# Mutating a nanobody against a viral NET domain-containing protein

The nanobody covered a mostly helical surface, rich in nonpolar side chains and edged by polar ones, on a NET domain-containing protein from a viral metagenome. All structures and binding effects described here were computed, not measured.

Target sequence (possibly one domain of the protein): MDTQTKNPLTEEETPRPPPPPPPPIDVNKLIKKLEKEGMEKTALLNSKEIDDPNIMIHELTKIMTDGDKEFKEKTGRNMTYAEMRAAYG

Starting nanobody: DVQLQESGGGLVQAGGSLRLSCAASGSVSSLEFMGWWRQAPGKEREFVARITKKGDTGLADSVKGRFTISIDSAENTLALQMNRLKPEDTAVYYCFAYRGRMYWGQGTQVTVSS

Folding the sequences together gives this model.
Amino acid sequence: MDTQTKNPLTEEETPRPPPPPPPPIDVNKLIKKLEKEGMEKTALLNSKEIDDPNIMIHELTKIMTDGDKEFKEKTGRNMTYAEMRAAYG
Amino acid sequence: DVQLQESGGGLVQAGGSLRLSCAASGSVSSLEFMGWWRQAPGKEREFVARITKKGDTGLADSVKGRFTISIDSAENTLALQMNRLKPEDTAVYYCFAYRGRMYWGQGTQVTVSS
Repeated sequence: MDTQTKNPLTEEETPRPPPPPPPPIDVNKLIKKLEKEGMEKTALLNSKEIDDPNIMIHELTKIMTDGDKEFKEKTGRNMTYAEMRAAYG
Repeated sequence: DVQLQESGGGLVQAGGSLRLSCAASGSVSSLEFMGWWRQAPGKEREFVARITKKGDTGLADSVKGRFTISIDSAENTLALQMNRLKPEDTAVYYCFAYRGRMYWGQGTQVTVSS
């Protein structure tokens, strides 16, 4: 008889209500966050004095594609062109 | 501050060719690298090609052998020669450049009909 859980009766006894719908995302705050993070990462790349342009292009591309992915995950859609310009120049 | 303006987009039949140009407000020789991205309806942005200050080029696998990227220093422009176009190449094409930060153009529409 090994069905014993370590805390079976403390946190799992209450029926869990369905979660409320998530609040609307504040797109403007998300864009400003992405802009700030991108500028910080770009400044860090510039400070490293990287001589290989392939590394620079790869890292700059990654900053943008990671931001695109986060935006899509949080909003359910792709950035508009205007939003992309606001975030990445 | 660098301003970029694309031109040369349009409607072309599959198998055809099109040449995009990107004019820069400053000297292209001062830019670390330039290139092209594209975005098709309903898809994420996709890297197309880039060229460095030293002339080293890189192209996405989907366009290798069909597209050529170059800089015309006399005209102060970046060019993208697109040959053997396919409907899948339909997108808005964006010029970009890097000098301490990224700069982007307004985009030019390329439509390839089957």

Numbering runs sequentially along each chain, not by an antibody scheme. The starting design, the first lead, laid its CDR loops and part of its framework across target I57, L60, M64 and M84. Each mutant was built on the current lead and compared with it. All mutations were in the nanobody.

## F33I and M102Y

F33 in CDR1 rested on target I57 and L60, while M102 in CDR3 grazed target L60, M64, Y88 and G89. With isoleucine and tyrosine in their places, the nanobody was predicted to bind worse. No reliable pose emerged, and neither mutation could be blamed alone.

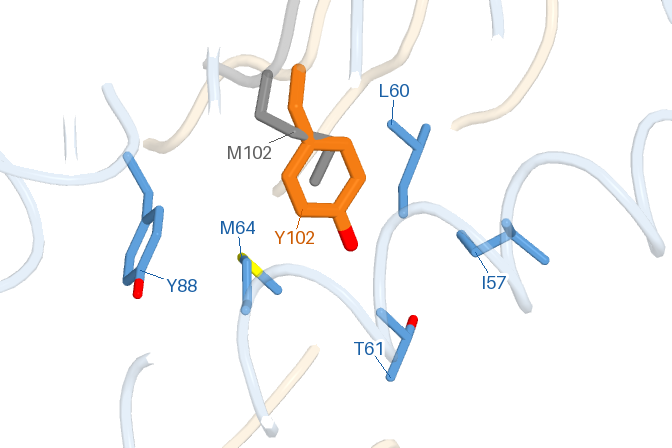
M102Y is shown near target L60, M64 and Y88, with the old side chain gray, the new one orange and target residues blue. These views use one predicted model apiece and draw its polar contacts as dashes; the description keeps to bonds found in a majority of the models.

## Y98D

Y98 in CDR3 hydrogen-bonded to target N46 and packed against M56 and L60. Aspartate there was predicted to bind worse. The pose was uncertain, but a short, charged side chain was probably a poor partner for those two nonpolar residues.

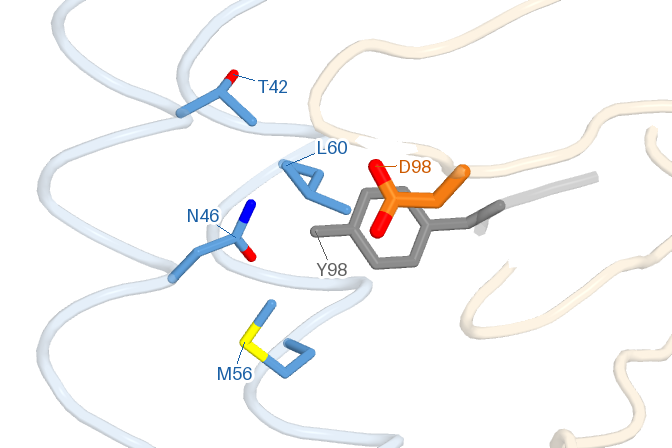
Y98D is shown with target T42, N46, M56 and L60.

## F33N

Asparagine replaced the ring that lay on target I57 and L60. Predicted binding worsened, and the complex could not be placed with confidence. A small polar amide plausibly covered this greasy patch poorly.

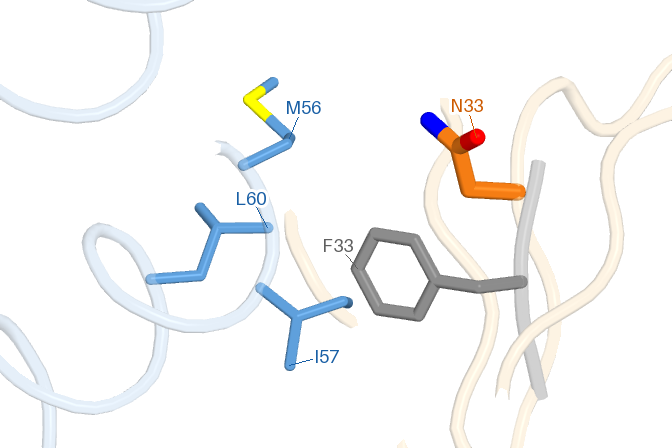
F33N appears beside target M56, I57 and L60.

## D56T and Y98T

Threonine replaced both D56 in CDR2, which brushed target N54, and Y98, which touched target N46, M56 and L60. The mutant was predicted to bind worse and had no dependable pose. Losing the tyrosine seemed the likelier cause, though D56T was never tested alone.

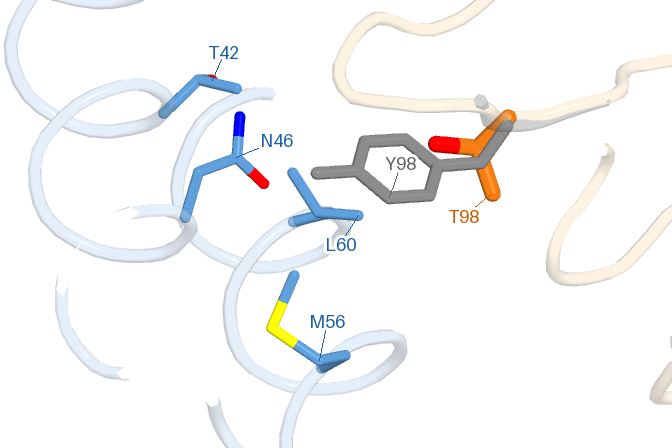
Y98T, laid onto the earlier design's pose, is shown with target T42, N46, M56 and L60.

## R101S

R101 in CDR3 only skimmed target G89. With serine, the nanobody was predicted to bind about as well, and the lead stayed unchanged. S101 made no lasting contact, suggesting that the arginine had contributed little.

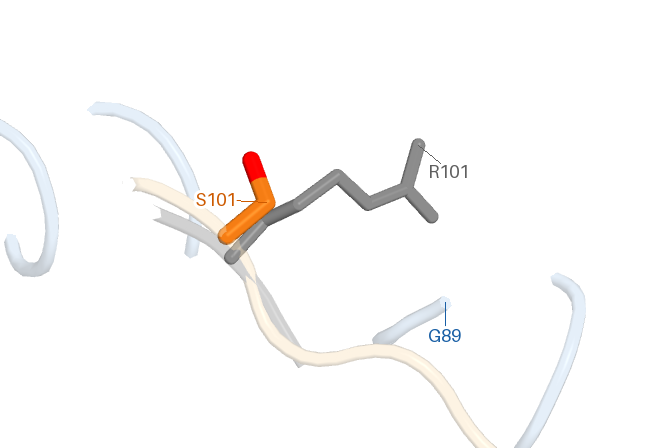
R101S is shown near target G89.

## Y98H

Histidine took the place of the tyrosine that bridged target N46, M56 and L60. This mutant was predicted to bind worse, with no trustworthy pose. Being aromatic was apparently not enough, perhaps because histidine is smaller and more polar.

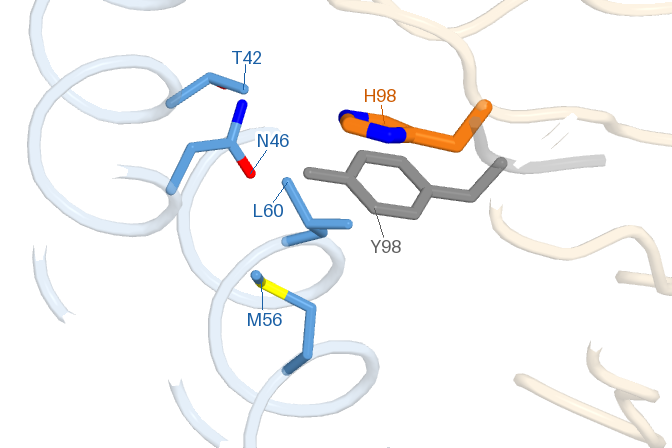
Y98H is drawn among target T42, N46, M56 and L60.

## F33T

F33, the partner of target I57 and L60, became threonine. The prediction was for worse binding, and the pose was unresolved. Threonine probably offered too little nonpolar surface.

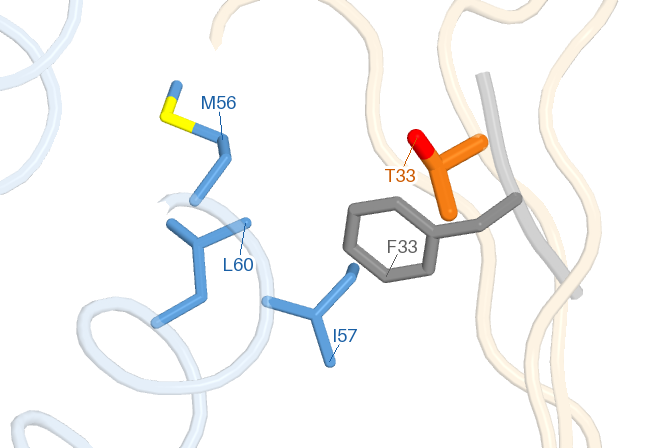
F33T is shown against target M56, I57 and L60.

## Y98F and M102V

Y98F removed the hydroxyl from the residue contacting target N46, M56 and L60, and M102V shortened a side chain lightly touching target L60, M64, Y88 and G89. Predicted binding was about the same, so neither was kept.

F98 lost the hydrogen bond but packed on target T42, M56 and L60, and V102 met L60. Nanobody F33 also reached target M56, and nanobody W104 reached target Y88. The ring at 98 seemed to matter more than its hydroxyl, although the added contacts may have masked a cost.

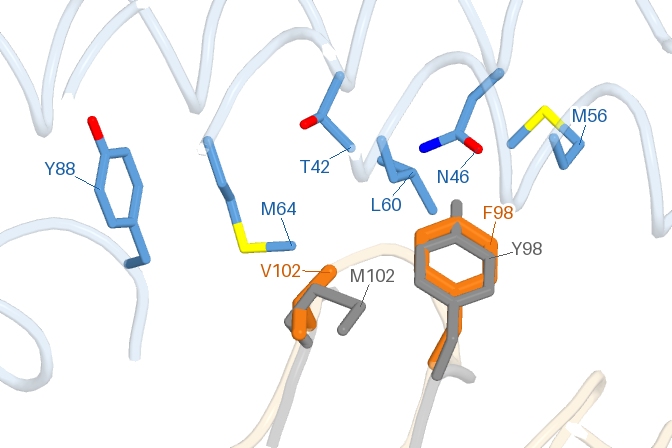
Y98F and M102V are shown with target T42, N46, M56, L60, M64 and Y88.

## T52W

T52 in CDR2 touched only target P53. Tryptophan there was predicted to bind better, and this mutant became the current lead.

W52 spread across target D51, P53 and M56. Nanobody R50 gained target P53, while framework residues W37 and F47 gained target I57, with W37 leaving T61. The broad indole probably covered surface that threonine could not reach, including the proline ring, a common partner for aromatics.

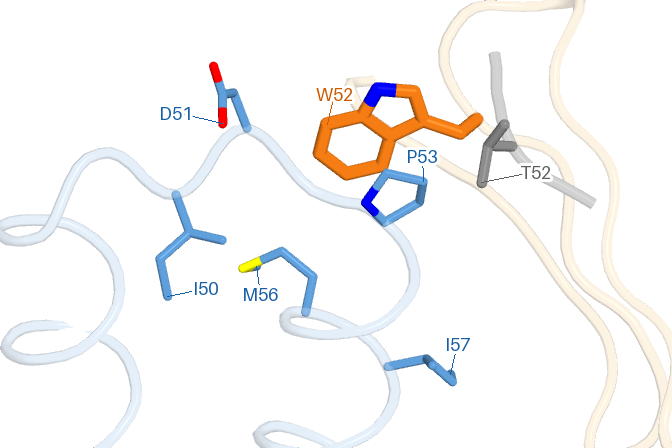
T52W is shown with target I50, D51, P53, M56 and I57.

## F33I

In the lead carrying W52, F33 lay on target M56, I57 and L60. Isoleucine was predicted to bind about equally well and was not adopted.

I33 kept only target I57, and nanobody W37 lost its contact with that residue. A smaller hydrophobe evidently sufficed here. The earlier F33I mutant had carried M102Y and lacked W52, and either difference could explain the contrast.

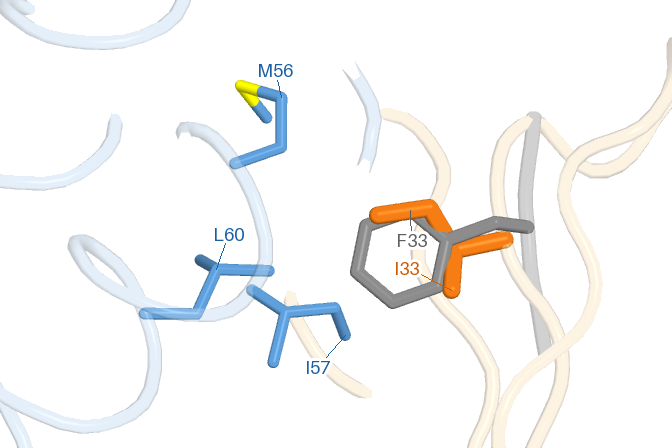
F33I appears next to target M56, I57 and L60.

## F33Q

Glutamine replaced the same ring over target M56, I57 and L60. The mutant was predicted to bind far worse and yielded no convincing pose. Together with asparagine and threonine, this suggested that polarity was tolerated less well than a modest loss of size.

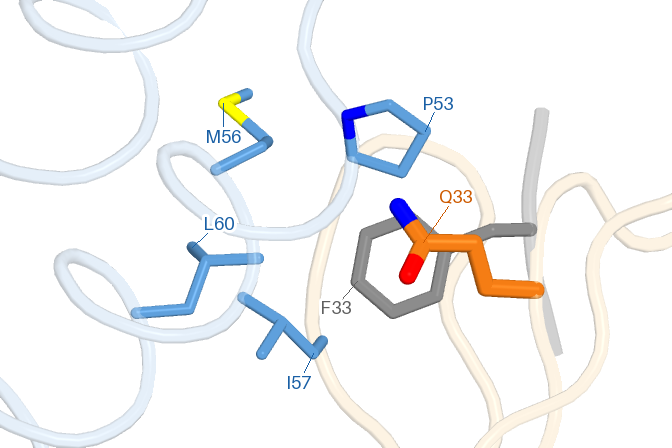
F33Q is shown with target P53, M56, I57 and L60.

## F96W and Y98R

Tryptophan replaced CDR3 residue F96, which packed on target L60, and arginine replaced Y98, which contacted target N46, M56 and L60. Predicted binding was far worse.

Yet R98 kept the tyrosine's contacts, including the hydrogen bond, and W96 added target I57. Nanobody F33 gained target P53, and nanobody W37 shifted from target I57 to T61. These contacts did not explain the drop. A partly buried charge or crowding by the indole were both possible.

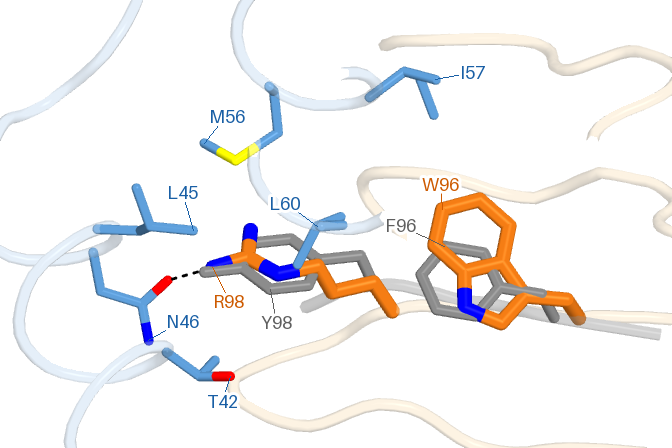
F96W and Y98R are drawn with target T42, L45, N46, M56, I57 and L60.

## M102Q

In the current lead, M102 nestled against target T42, L60, M64 and Y88. Glutamine was predicted to bind far worse. Q102 retained only M64, and nanobody W37 lost target I57. Since the two side chains are similar in length, the polar amide was the likely liability.

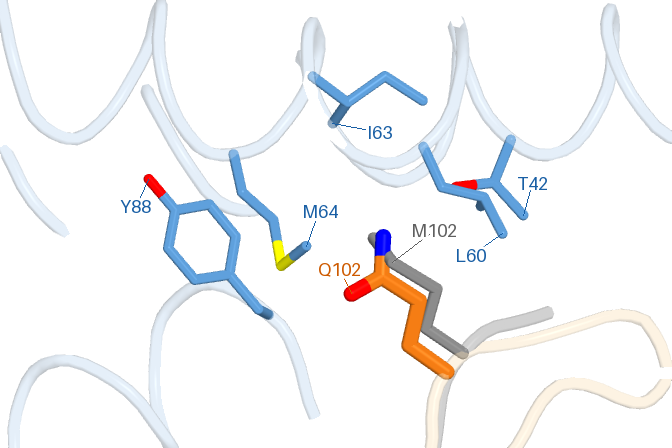
M102Q is shown among target T42, L60, I63, M64 and Y88.

## F33W and R50A

F33, on target M56, I57 and L60, grew to tryptophan, while CDR2 residue R50, on target P53, shrank to alanine. The pair was predicted to bind worse.

The pose shifted. W33 packed on target T42, L45, N46, M56 and L60 and hydrogen-bonded to N46, while A50 made no steady contact. Nanobody Y98 lost its hydrogen bond, and nanobody D56 came close to the like-charged target D51. The rearrangement may have cost more than the new packing returned.

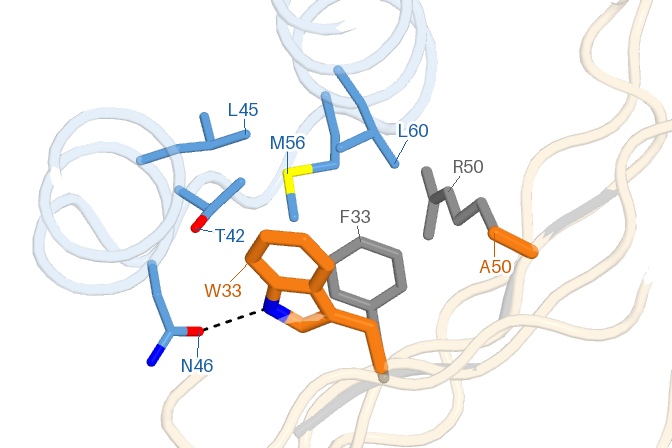
F33W and R50A, with the old binder laid onto the new pose, are shown with target T42, L45, N46, M56 and L60.

## R50N

Asparagine replaced the arginine resting on target P53. Binding was predicted to be worse. N50 touched target I57 instead, which nanobody W37 lost. The shorter side chain probably could not cover the proline.

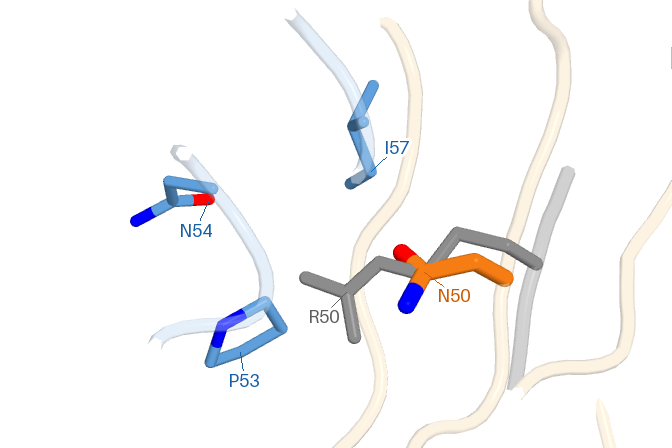
R50N is shown near target P53, N54 and I57.

## F96Y

This mutation added a hydroxyl to the ring packed on target L60. The mutant was predicted to bind far worse, and no firm pose was found. The hydroxyl may have lacked room or a hydrogen-bonding partner.

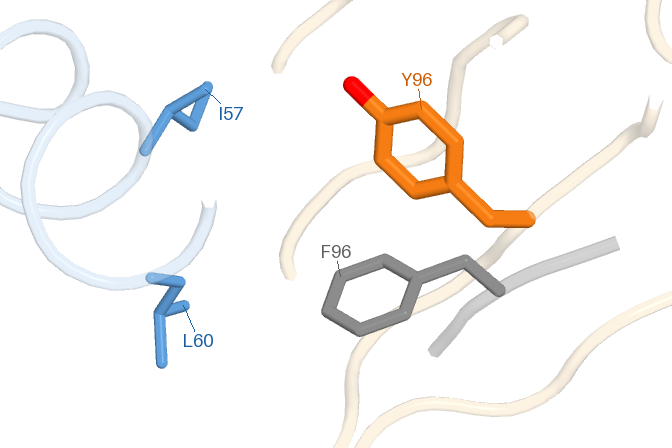
F96Y appears beside target I57 and L60.

## E32Q and R50Y

Glutamine replaced CDR1 residue E32, which had no stable target contact, and tyrosine replaced R50, which lay on target P53. This mutant was predicted to bind better and became the current lead, with W52 retained.

Y50 covered both target P53 and I57, while Q32 still made no stable contact. A ring spanning two nonpolar residues was the likelier explanation, but removing the charge at 32 could also have helped.

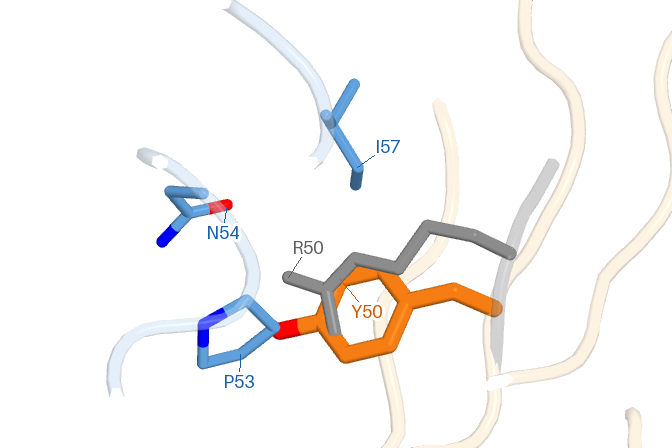
R50Y is shown with target P53, N54 and I57.

## W52L

W52, spread over target D51, P53 and M56, became leucine. The mutant was predicted to bind far worse.

L52 reached only P53. Nanobody K53 lost its salt bridge to target D51, and nanobody F33 and F96 lost target M56 and L60, respectively. A new hydrogen bond from nanobody Y50 to target N54 and packing of nanobody W37 on target M64 did not compensate. The indole's breadth, beyond simple hydrophobicity, seemed to support neighbouring contacts.

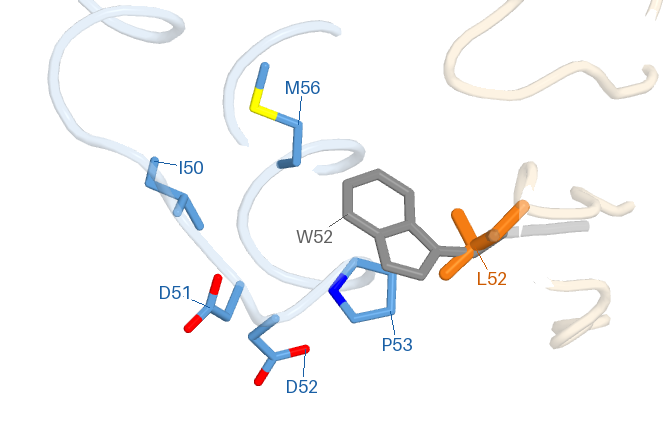
W52L is drawn with target I50, D51, D52, P53 and M56.

## G100L

G100 in CDR3 made only glancing contact with target T42 and N46. Leucine there was predicted to bind better, and the mutation was kept.

The L100 backbone hydrogen-bonded to target N46, as the glycine had in the starting design, and nanobody W104 gained packing on target R85. The leucine side chain showed no packing of its own, so it may have acted by restricting the loop's flexibility.

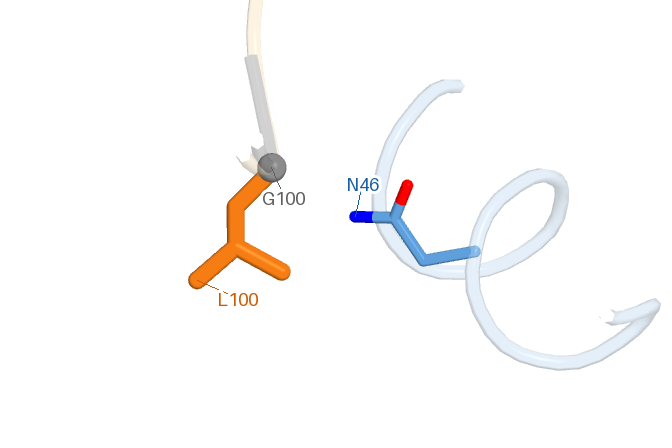
G100L is shown beside target N46.

## The final design

The best design carried E32Q, R50Y, T52W and G100L. It was predicted to bind far better than the start, with a confidently modelled interface.

Final nanobody: DVQLQESGGGLVQAGGSLRLSCAASGSVSSLQFMGWWRQAPGKEREFVAYIWKKGDTGLADSVKGRFTISIDSAENTLALQMNRLKPEDTAVYYCFAYRLRMYWGQGTQVTVSS

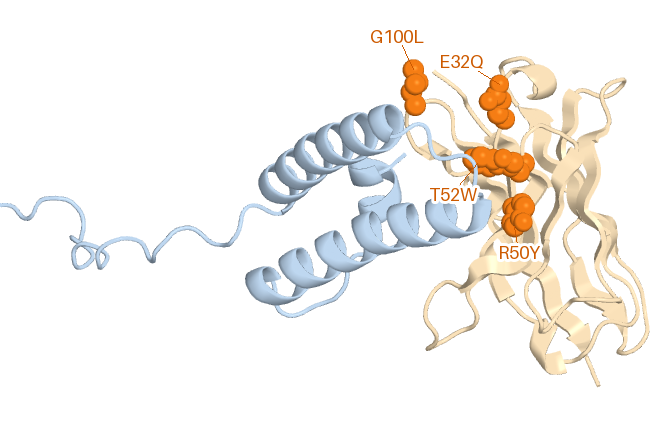
The whole final complex is shown with the target pale blue, the nanobody pale orange and the side chains that differ from the start as orange spheres.

## What this target wants

The predictions favored nonpolar cover over target P53, M56, I57, L60 and M64. On the nanobody, that meant tryptophan at 52, tyrosine at 50 (tested only with E32Q), phenylalanine or isoleucine at 33, phenylalanine at 96 and a large ring at 98. Methionine suited 102, and valine was tolerated alongside F98.

Polar contacts lined the rim: nanobody K53 paired with target D51, and nanobody Y98 and the L100 backbone bonded to target N46. Framework residues W37, R45, F47, Y94 and W104, never mutated, extended the interface over target I57, M64, Y81, M84 and R85.

The predictions disfavored polar side chains at nanobody positions 33 and 102, aspartate or histidine at 98, a hydroxyl at 96, and smaller residues at 50 and 52. Extra contacts alone did not ensure better predicted binding, particularly when the pose shifted.